Designing a helical minibinder against a lactose-specific EIIA component

A binder must pay for the water it displaces. Covering a nonpolar side chain is usually favorable, but burying a polar one is costly unless it finds a new partner. The site on this target, the PTS system lactose-specific EIIA component from Erysipelotrichaceae, posed both problems, since its helices mix leucines and valines with aspartates, histidines and asparagines. Everything said here about structures and binding comes from computational prediction, not measurement.

Target sequence: MLAFSMIAYSGEAADYYMQALHARNENNNSKIEELLKKGDESLHKAHTQQMDLIVKEANADDVPYSLVMVHAQDHLMNAIIIKNLVVELLHVYEYVDKTNHHD

Starting binder sequence: NDDDDDDDDASLVLALYAKNQLDIVESLKKVVNDLYKKVAKRAADNDDDDDDDDDDARKVLKTLRRMNRQLEPRARHILAILSLVS

Predicted starting complex, target first:
Amino acid sequence: MLAFSMIAYSGEAADYYMQALHARNENNNSKIEELLKKGDESLHKAHTQQMDLIVKEANADDVPYSLVMVHAQDHLMNAIIIKNLVVELLHVYEYVDKTNHHD
Amino acid sequence: NDDDDDDDDASLVLALYAKNQLDIVESLKKVVNDLYKKVAKRAADNDDDDDDDDDDARKVLKTLRRMNRQLEPRARHILAILSLVS
Repeated sequence: MLAFSMIAYSGEAADYYMQALHARNENNNSKIEELLKKGDESLHKAHTQQMDLIVKEANADDVPYSLVMVHAQDHLMNAIIIKNLVVELLHVYEYVDKTNHHD
Repeated sequence: NDDDDDDDDASLVLALYAKNQLDIVESLKKVVNDLYKKVAKRAADNDDDDDDDDDDARKVLKTLRRMNRQLEPRARHILAILSLVS
């Protein structure tokens, strides 16, 4: 079930990115890097499944077109958006920490 | 019904994942809002500081406003998906 695997890996990636953001609030930089890496691994798996479907469609193979597959694509796009926002928010936290530490 | 067909399970799985993504989007909205308040407060309190720091704070506030504008339609979209499966 490629659609549900895409959805599962996309959700897993989003969860890892949120855990990384929360680890920032706990001053745990090594954990942040580990969680971002796990998120990227899960996102890669979801993207790989999407690419396999694109290749099958280009070869005129039997590709299941359904609303579930459209929904799976939305979950992947949401996970990518969540990743980008988390990375930017981590940079905002660095700015806040820099302006908070007066020398 | 004691049949083993799982067609209704697809709708349940879709709802569970959509709810998880909605929870994440709402958590991000809260983080963005909390950071906006903190940066805006520091910018107001540090008017006597370096002018370059004022430009940095303005850029960060603009970024946080953009993030909020991205997150609101995401939440509405996910809610629409949840209404279809409920």

The 86-residue binder met the site with two helices. Substitutions and unlabelled residues below belong to the binder, and the target's residues are marked as such. Each variant was built on the running best and compared with it.

1. The first variant was D53E/L64I/R74L, all in helix 2. D53 had grazed target Y95, L64 had rested on target V92, and R74 had hydrogen-bonded to target N78 and lain against target I81. The predicted call was greatly reduced binding, so the starting design stayed. I64 kept its contact and E53 had none, while L74 retained only a nonpolar touch on target N78. Leaving that amide without its partner may have contributed.

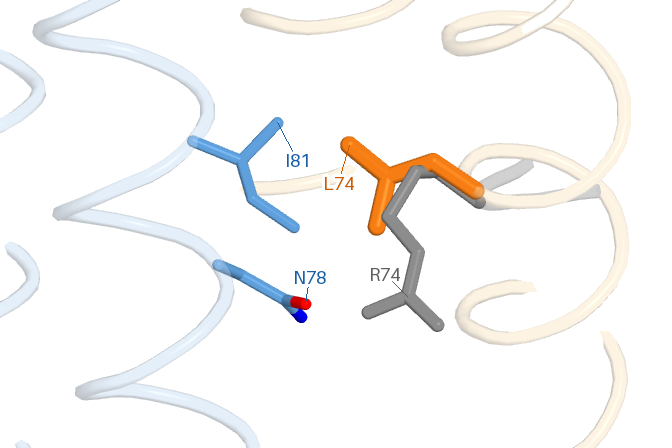
R74L near target N78 and I81, with the old side chain gray, the new one orange and target residues blue. Dashes in these pictures mark polar contacts in a single prediction; the discussion ignores those that don't recur across predictions.

2. In I24R/K38Q/V39I/I81N, I24 had lain against target A14, M18 and I82, K38 had brushed target V96, V39 had met target Y95, and I81 target H71. Where these substitutions were made, predicted affinity climbed, and all four were carried forward. R24 kept the old contacts, hydrogen-bonded to the target G11 backbone and formed a salt bridge with target D15, which lost its bond to binder N20. I39 reached target V96, and N81 hydrogen-bonded to target D74. Pairing the target's acids probably helped, though no substitution was isolated.

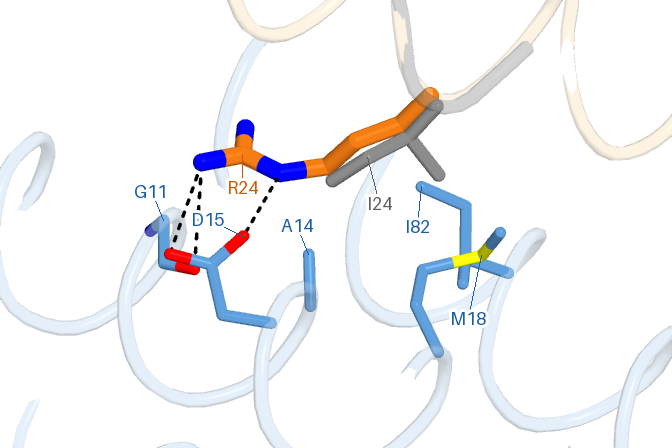
I24R among target G11, A14, D15, M18 and I82.

3. Next came D4G/T63L/R74E. D4, in a loop, had no lasting contact, T63 had skimmed target E88, and R74 by now bridged to target D74 alongside target N78 and I81. Upon these changes, the complex was predicted to form about as readily, and they were not kept. E74 lost the salt bridge but hydrogen-bonded to target N78, while L63 made only glancing contacts. Positive charge at 74 therefore seemed dispensable in this combination.

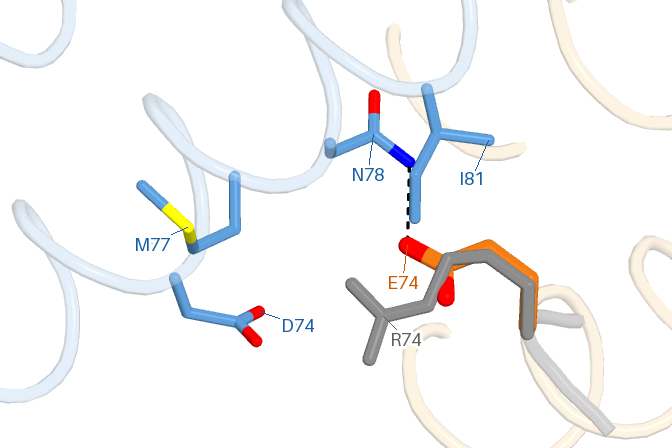
R74E beside target D74, M77, N78 and I81.

4. Y17Q/R74N/V85N altered Y17, which had covered target I7 and A8, R74, which had spanned target D74, N78 and I81, and V85, which had leaned on target H71. Relative to the running best, this was a poorer predicted binder. Q17 still met target I7, but N74 hardly reached the surface and N85 lost contact. Asparagine may have been too short at 74 or too polar at 85.

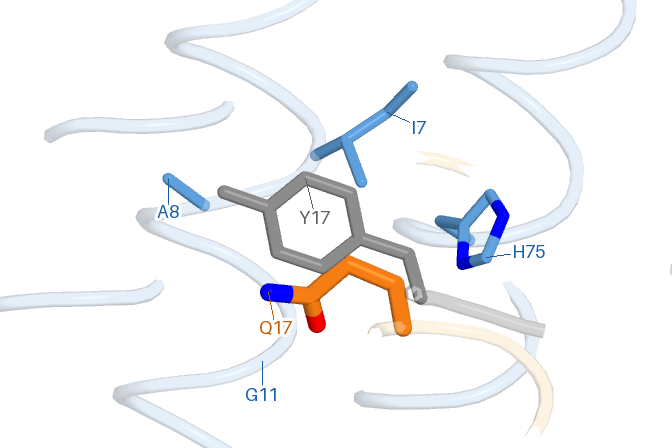
Y17Q near target I7, A8, G11 and H75.

5. R24Q/V31I/V32W lay along helix 1. R24 had bonded to target G11 and D15, V31 had sat against target L21, L89 and Y93, and V32 against target L89. The prediction was reduced binding. Q24 exchanged the salt bridge for a neutral hydrogen bond and lost target G11. I31 kept the valine's partners, but W32 only grazed target L89. Weaker charge pairing or an ill-fitting indole could explain the loss, which new bonds from N20 and R42 did not offset.

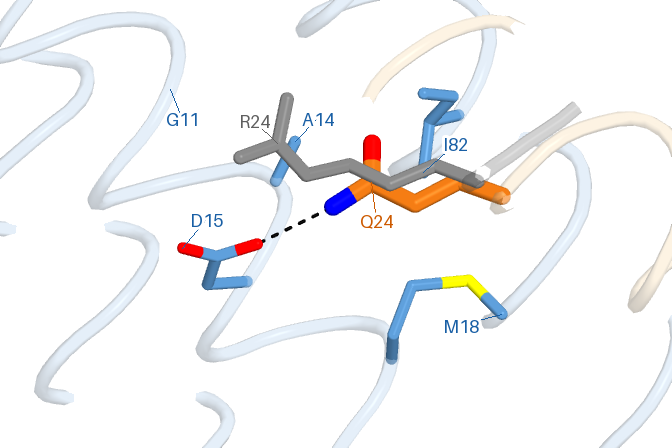
R24Q with target G11, A14, D15, M18 and I82.

6. D3V/D6L/A10E changed the N-terminal end, where the loop residues D3 and D6 had made no steady contact and A10 had just reached target F4. With these substitutions, modelled affinity rose, and the variant became the running best. L6 settled on target L67 and E10 lay against target F4, while V3 stayed free. Extra nonpolar coverage, including the glutamate's methylenes, was one possible reason, and a less acidic loop was another.

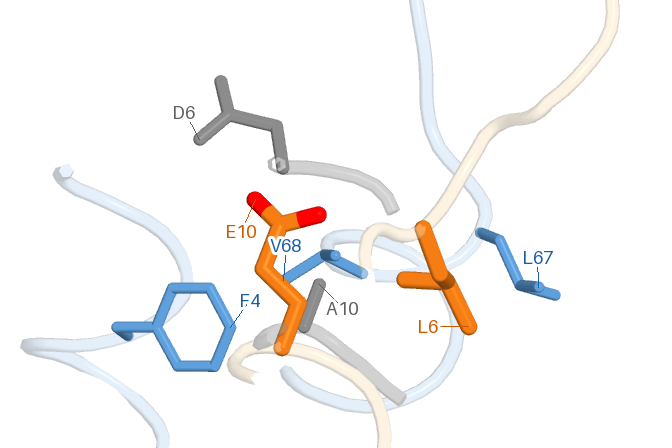
A10E and D6L near target F4, L67 and V68.

7. Before L6M/L35Y/Q70H/R74K, L6 had touched target L67, L35 target V92 and Y93, and Q70, lightly, target L85. R74 had bonded to target D74 and N78. The complex was predicted to form less readily. Y35 added target V96, but M6 and H70 made no lasting contact. K74 held target N78 without the salt bridge, and H77 and N81 also loosened on target D74. Erosion of this polar cluster, or crowding by the tyrosine, may have been responsible.

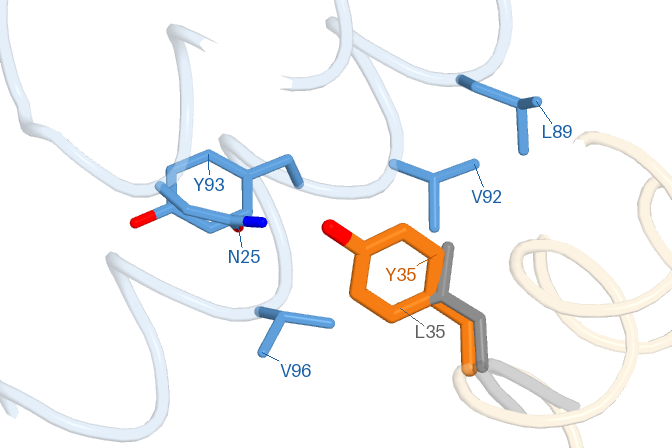
L35Y among target N25, L89, V92, Y93 and V96.

8. R24M/L28Y/I39M replaced R24, the partner of target D15, L28, which had nestled against target M18, I82 and L85, and I39, which had covered target Y95 and V96. Against the running best, it was a far poorer predicted binder. M24 had no salt bridge, and M39 lost target Y95. Y28 reached more of the target, including L21, V86 and L89, yet binder L35 and V60 both came off target V92. The large ring may have wedged the helices away from their seat.

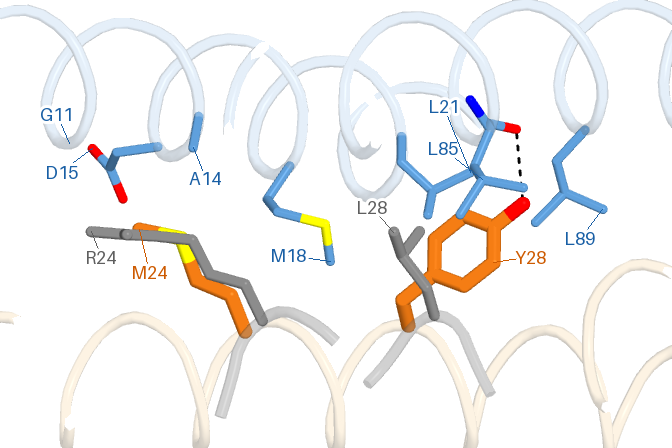
L28Y and R24M with target G11, A14, D15, M18, L21, L85 and L89.

9. In Y17A/S27D/R42H/A75E, Y17 had covered target I7 and A8, S27 had grazed target M18 and H22, R42 had hydrogen-bonded to target T99, and A75 had been free. The predicted call was no real change, and the running best stood. A17 kept only faint contacts, H42 rested on target T99, and D27 gained a hydrogen bond to target H22. Either gains and losses cancelled or these positions contributed little.

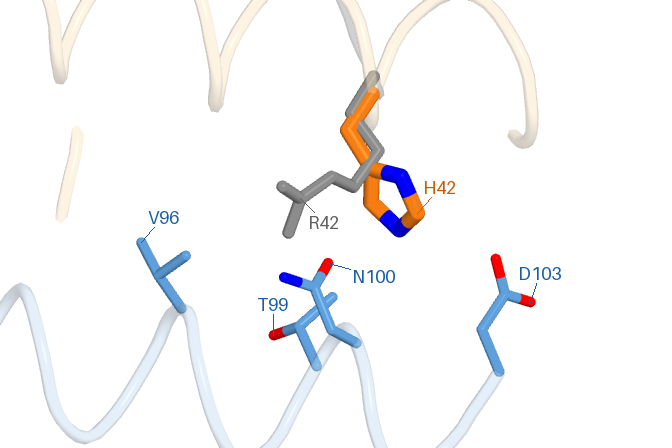
R42H near target V96, T99, N100 and D103.

10. Y17A/V31I/R42H/H77K repeated the changes at Y17 and R42, the neighbors of target I7, A8 and T99. V31 had met target L21, L89 and Y93, and H77 had hydrogen-bonded to target D74. Predicted affinity was essentially preserved. I31 lost target L21, and K77 formed a salt bridge with target D74, suggesting that either side chain at 77 could serve that acid. The tolerance of V31I made it a less likely culprit in variant 5.

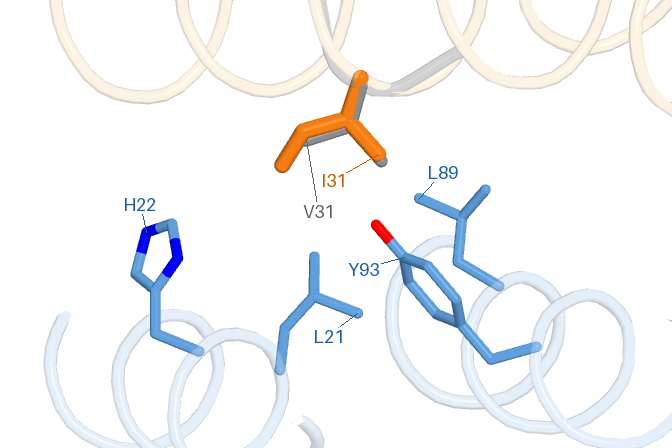
V31I beside target L21, H22, L89 and Y93.

11. L14V/L28T/R42K shortened three side chains. L14 had touched target F4 and H71, L28 target M18, I82 and L85, and R42 target T99. Upon substitution, the complex formed less readily in the prediction. V14 lost target F4 and T28 kept only target L85, although K42 bonded to target T99 and N100. Since position 42 had tolerated change, reduced nonpolar burial at 14 or 28 was the likelier cause.

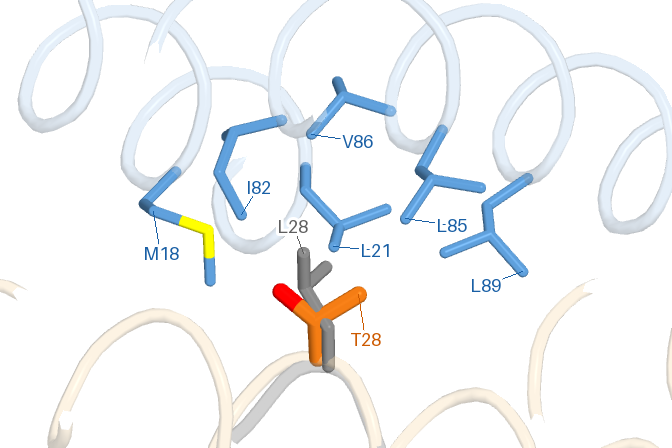
L28T among target M18, L21, I82, L85, V86 and L89.

12. Y17A/K37A/I39V trimmed Y17 from target I7 and A8, the noncontacting K37, and I39 from target Y95 and V96. Relative to the running best, it was an equivalent predicted binder and was set aside. V39 kept target Y95 alone, and L6 picked up target V68. Returning to valine at little apparent cost suggested that V39I had not driven the gain in variant 2.

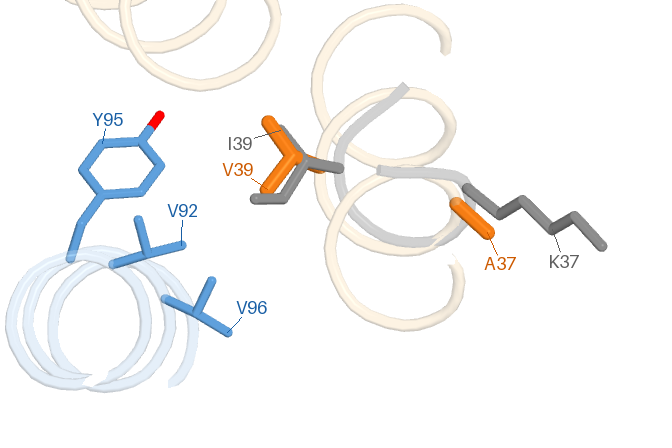
I39V and K37A, with target V92, Y95 and V96.

13. In D5Q/L6Q/A18L/R42M, D5 had been free, L6 had touched target L67, A18 had skimmed target H75, and R42 had bonded to target T99. The computed effect on binding was negligible. Q6 lost contact, L18 only brushed target H71 and H75, and M42 lay on target T99 without a hydrogen bond. The L6 contact thus seemed optional, leaving the gain in variant 6 without a clear explanation.

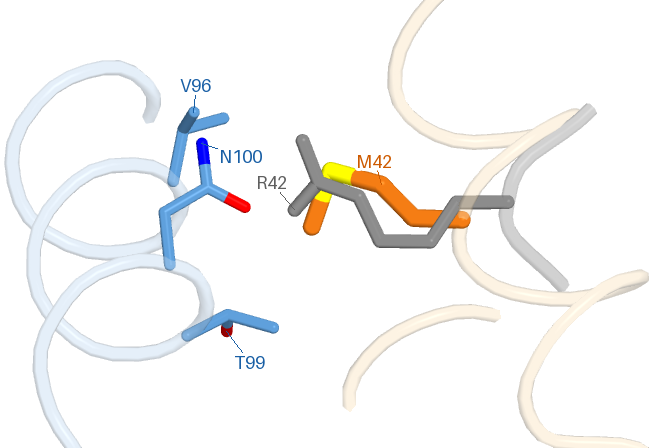
R42M near target V96, T99 and N100.

14. L14W/Q21N/I39M/N81L spanned both helices. L14 had met target F4 and H71, Q21 target H75 and N78, and I39 target Y95 and V96, while N81 had hydrogen-bonded to target D74. Here predicted affinity slipped. W14 added target I7 and V68, and N21 bonded to target H75 and N78, but M39 lost target V96 and L81 lost its hydrogen bond. H77 and V85 also shed contacts, so the tryptophan or leucine may have unsettled the end of helix 2.

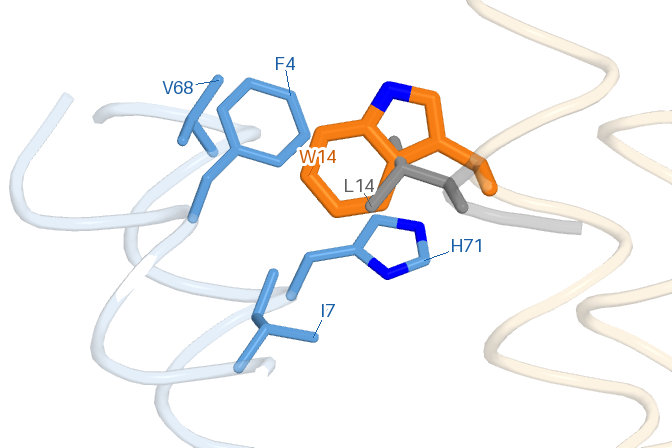
L14W among target F4, I7, V68 and H71.

15. Y17G/S27A/Q38E/V85L changed Y17, over target I7 and A8, and V85, against target H71. S27 had only grazed target M18 and H22, and Q38 target V96. The complex was expected to form about as readily, and nothing was carried forward. All four new residues made merely glancing contacts. Since even glycine was tolerated at 17, losing the ring probably did not explain variant 4.

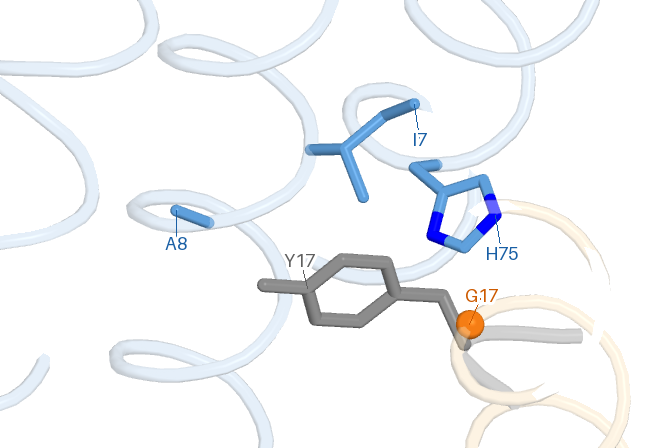
Y17G near target I7, A8 and H75.

16. In R24Y/I39R/M67G/L71V, R24 had paired with target D15, I39 had covered target Y95 and V96, M67 had stretched across target L85, E88 and L89, and L71 had met target L85. Compared with the running best, this was a far poorer predicted binder. No reliable binding arrangement emerged, so new contacts could not be assigned. Plausible causes included the lost charge pair, reduced coverage of target L85 and a helix destabilized by glycine.

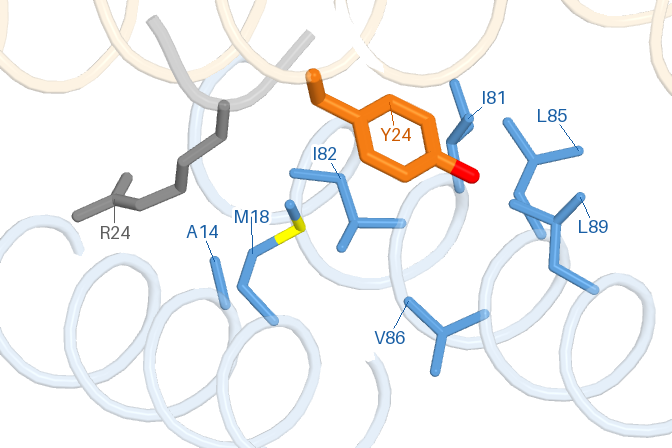
R24Y, with the variant laid onto the earlier design's pose, near target A14, M18, I81, I82, L85, V86 and L89.

17. Before L28R/V31S/Q70Y/I78L, L28 had lain against target M18, I82 and L85, and V31 against target L21, L89 and Y93. Q70 had brushed target L85, and I78 had met target N78. The predicted call was sharply reduced binding, and the binder could not be placed with confidence. A charge and a hydroxyl facing this nonpolar patch would probably lose their water without finding partners.

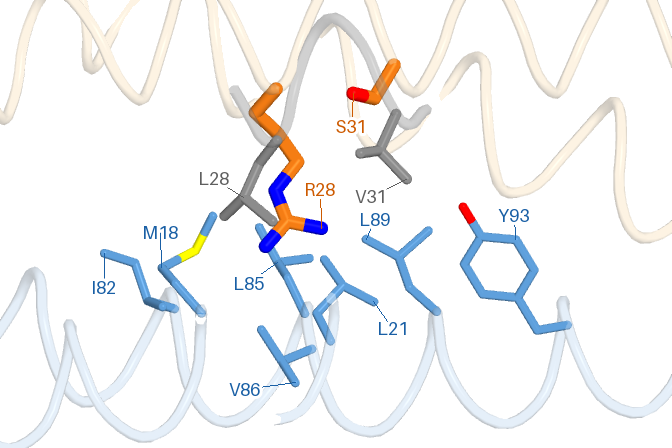
L28R and V31S, with the variant laid onto the earlier design's pose, near target M18, L21, I82, L85, V86, L89 and Y93.

18. Q21L/R74Q/H77L addressed the polar cluster. Q21 had rested on target H75 and N78, R74 had bonded to target D74 and N78, and H77 to target D74. With these substitutions, predicted affinity fell. L21 kept the same neighbors and Q74 still bonded to target N78, but neither Q74 nor L77 engaged target D74. Losing both partners of that acid may have cost more than losing the arginine's bridge alone had in variant 3.

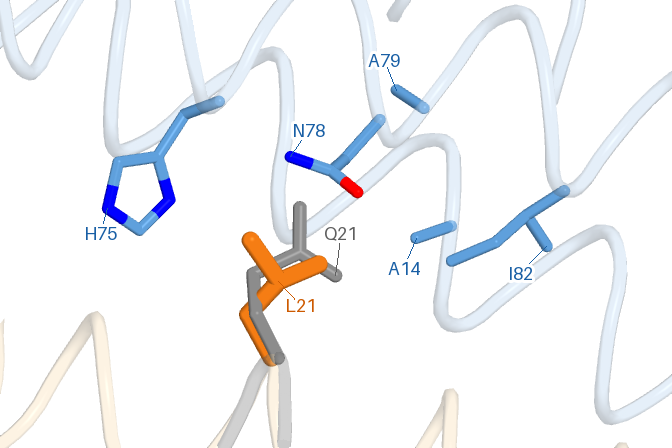
Q21L among target A14, H75, N78, A79 and I82.

The best design overall was variant 6, carrying D3V/D6L/A10E/I24R/K38Q/V39I/I81N. It was predicted to bind better than the start, with a confidently modelled interface.

Final binder sequence: NDVDDLDDDESLVLALYAKNQLDRVESLKKVVNDLYKQIAKRAADNDDDDDDDDDDARKVLKTLRRMNRQLEPRARHILANLSLVS

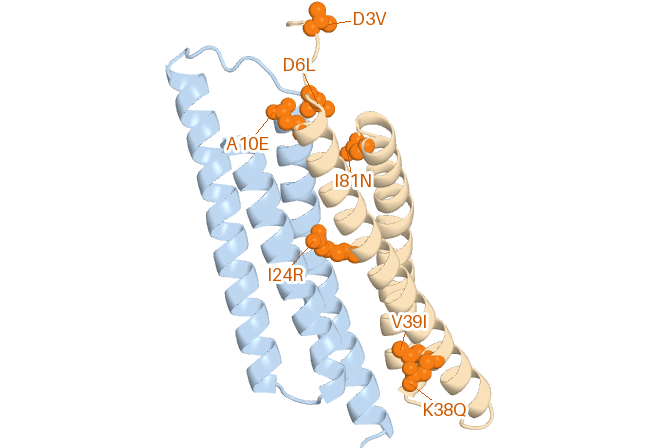
The whole final complex, with the target pale blue, the binder pale orange and side chains that differ from the start as orange spheres.

Because substitutions always came in groups, the lessons remain inferences. The predictions favored medium-sized nonpolar side chains over the target's hydrophobic strip of M18, L21, I82, L85, L89, V92 and Y93, supplied by binder L28, V31, V32, L35, V60, M67 and L71. Leucine also suited position 14, by target F4 and H71. For the target's acids, they favored arginine at 24, covering target M18 while pairing with target D15, and polar partners for target D74 and N78: arginine at 74 (though glutamate was tolerated), histidine or lysine at 77, and asparagine at 81. Positions 6, 17, 27, 38 and 42 appeared permissive.

The predictions argued against large aromatics at 14, 28, 32 or 35, even when they added contacts, and against polar residues at 28 or 31. Variants that removed the arginine at 24, shrank 67 and 71, or put leucine at 74, 77 or 81 also fared worse.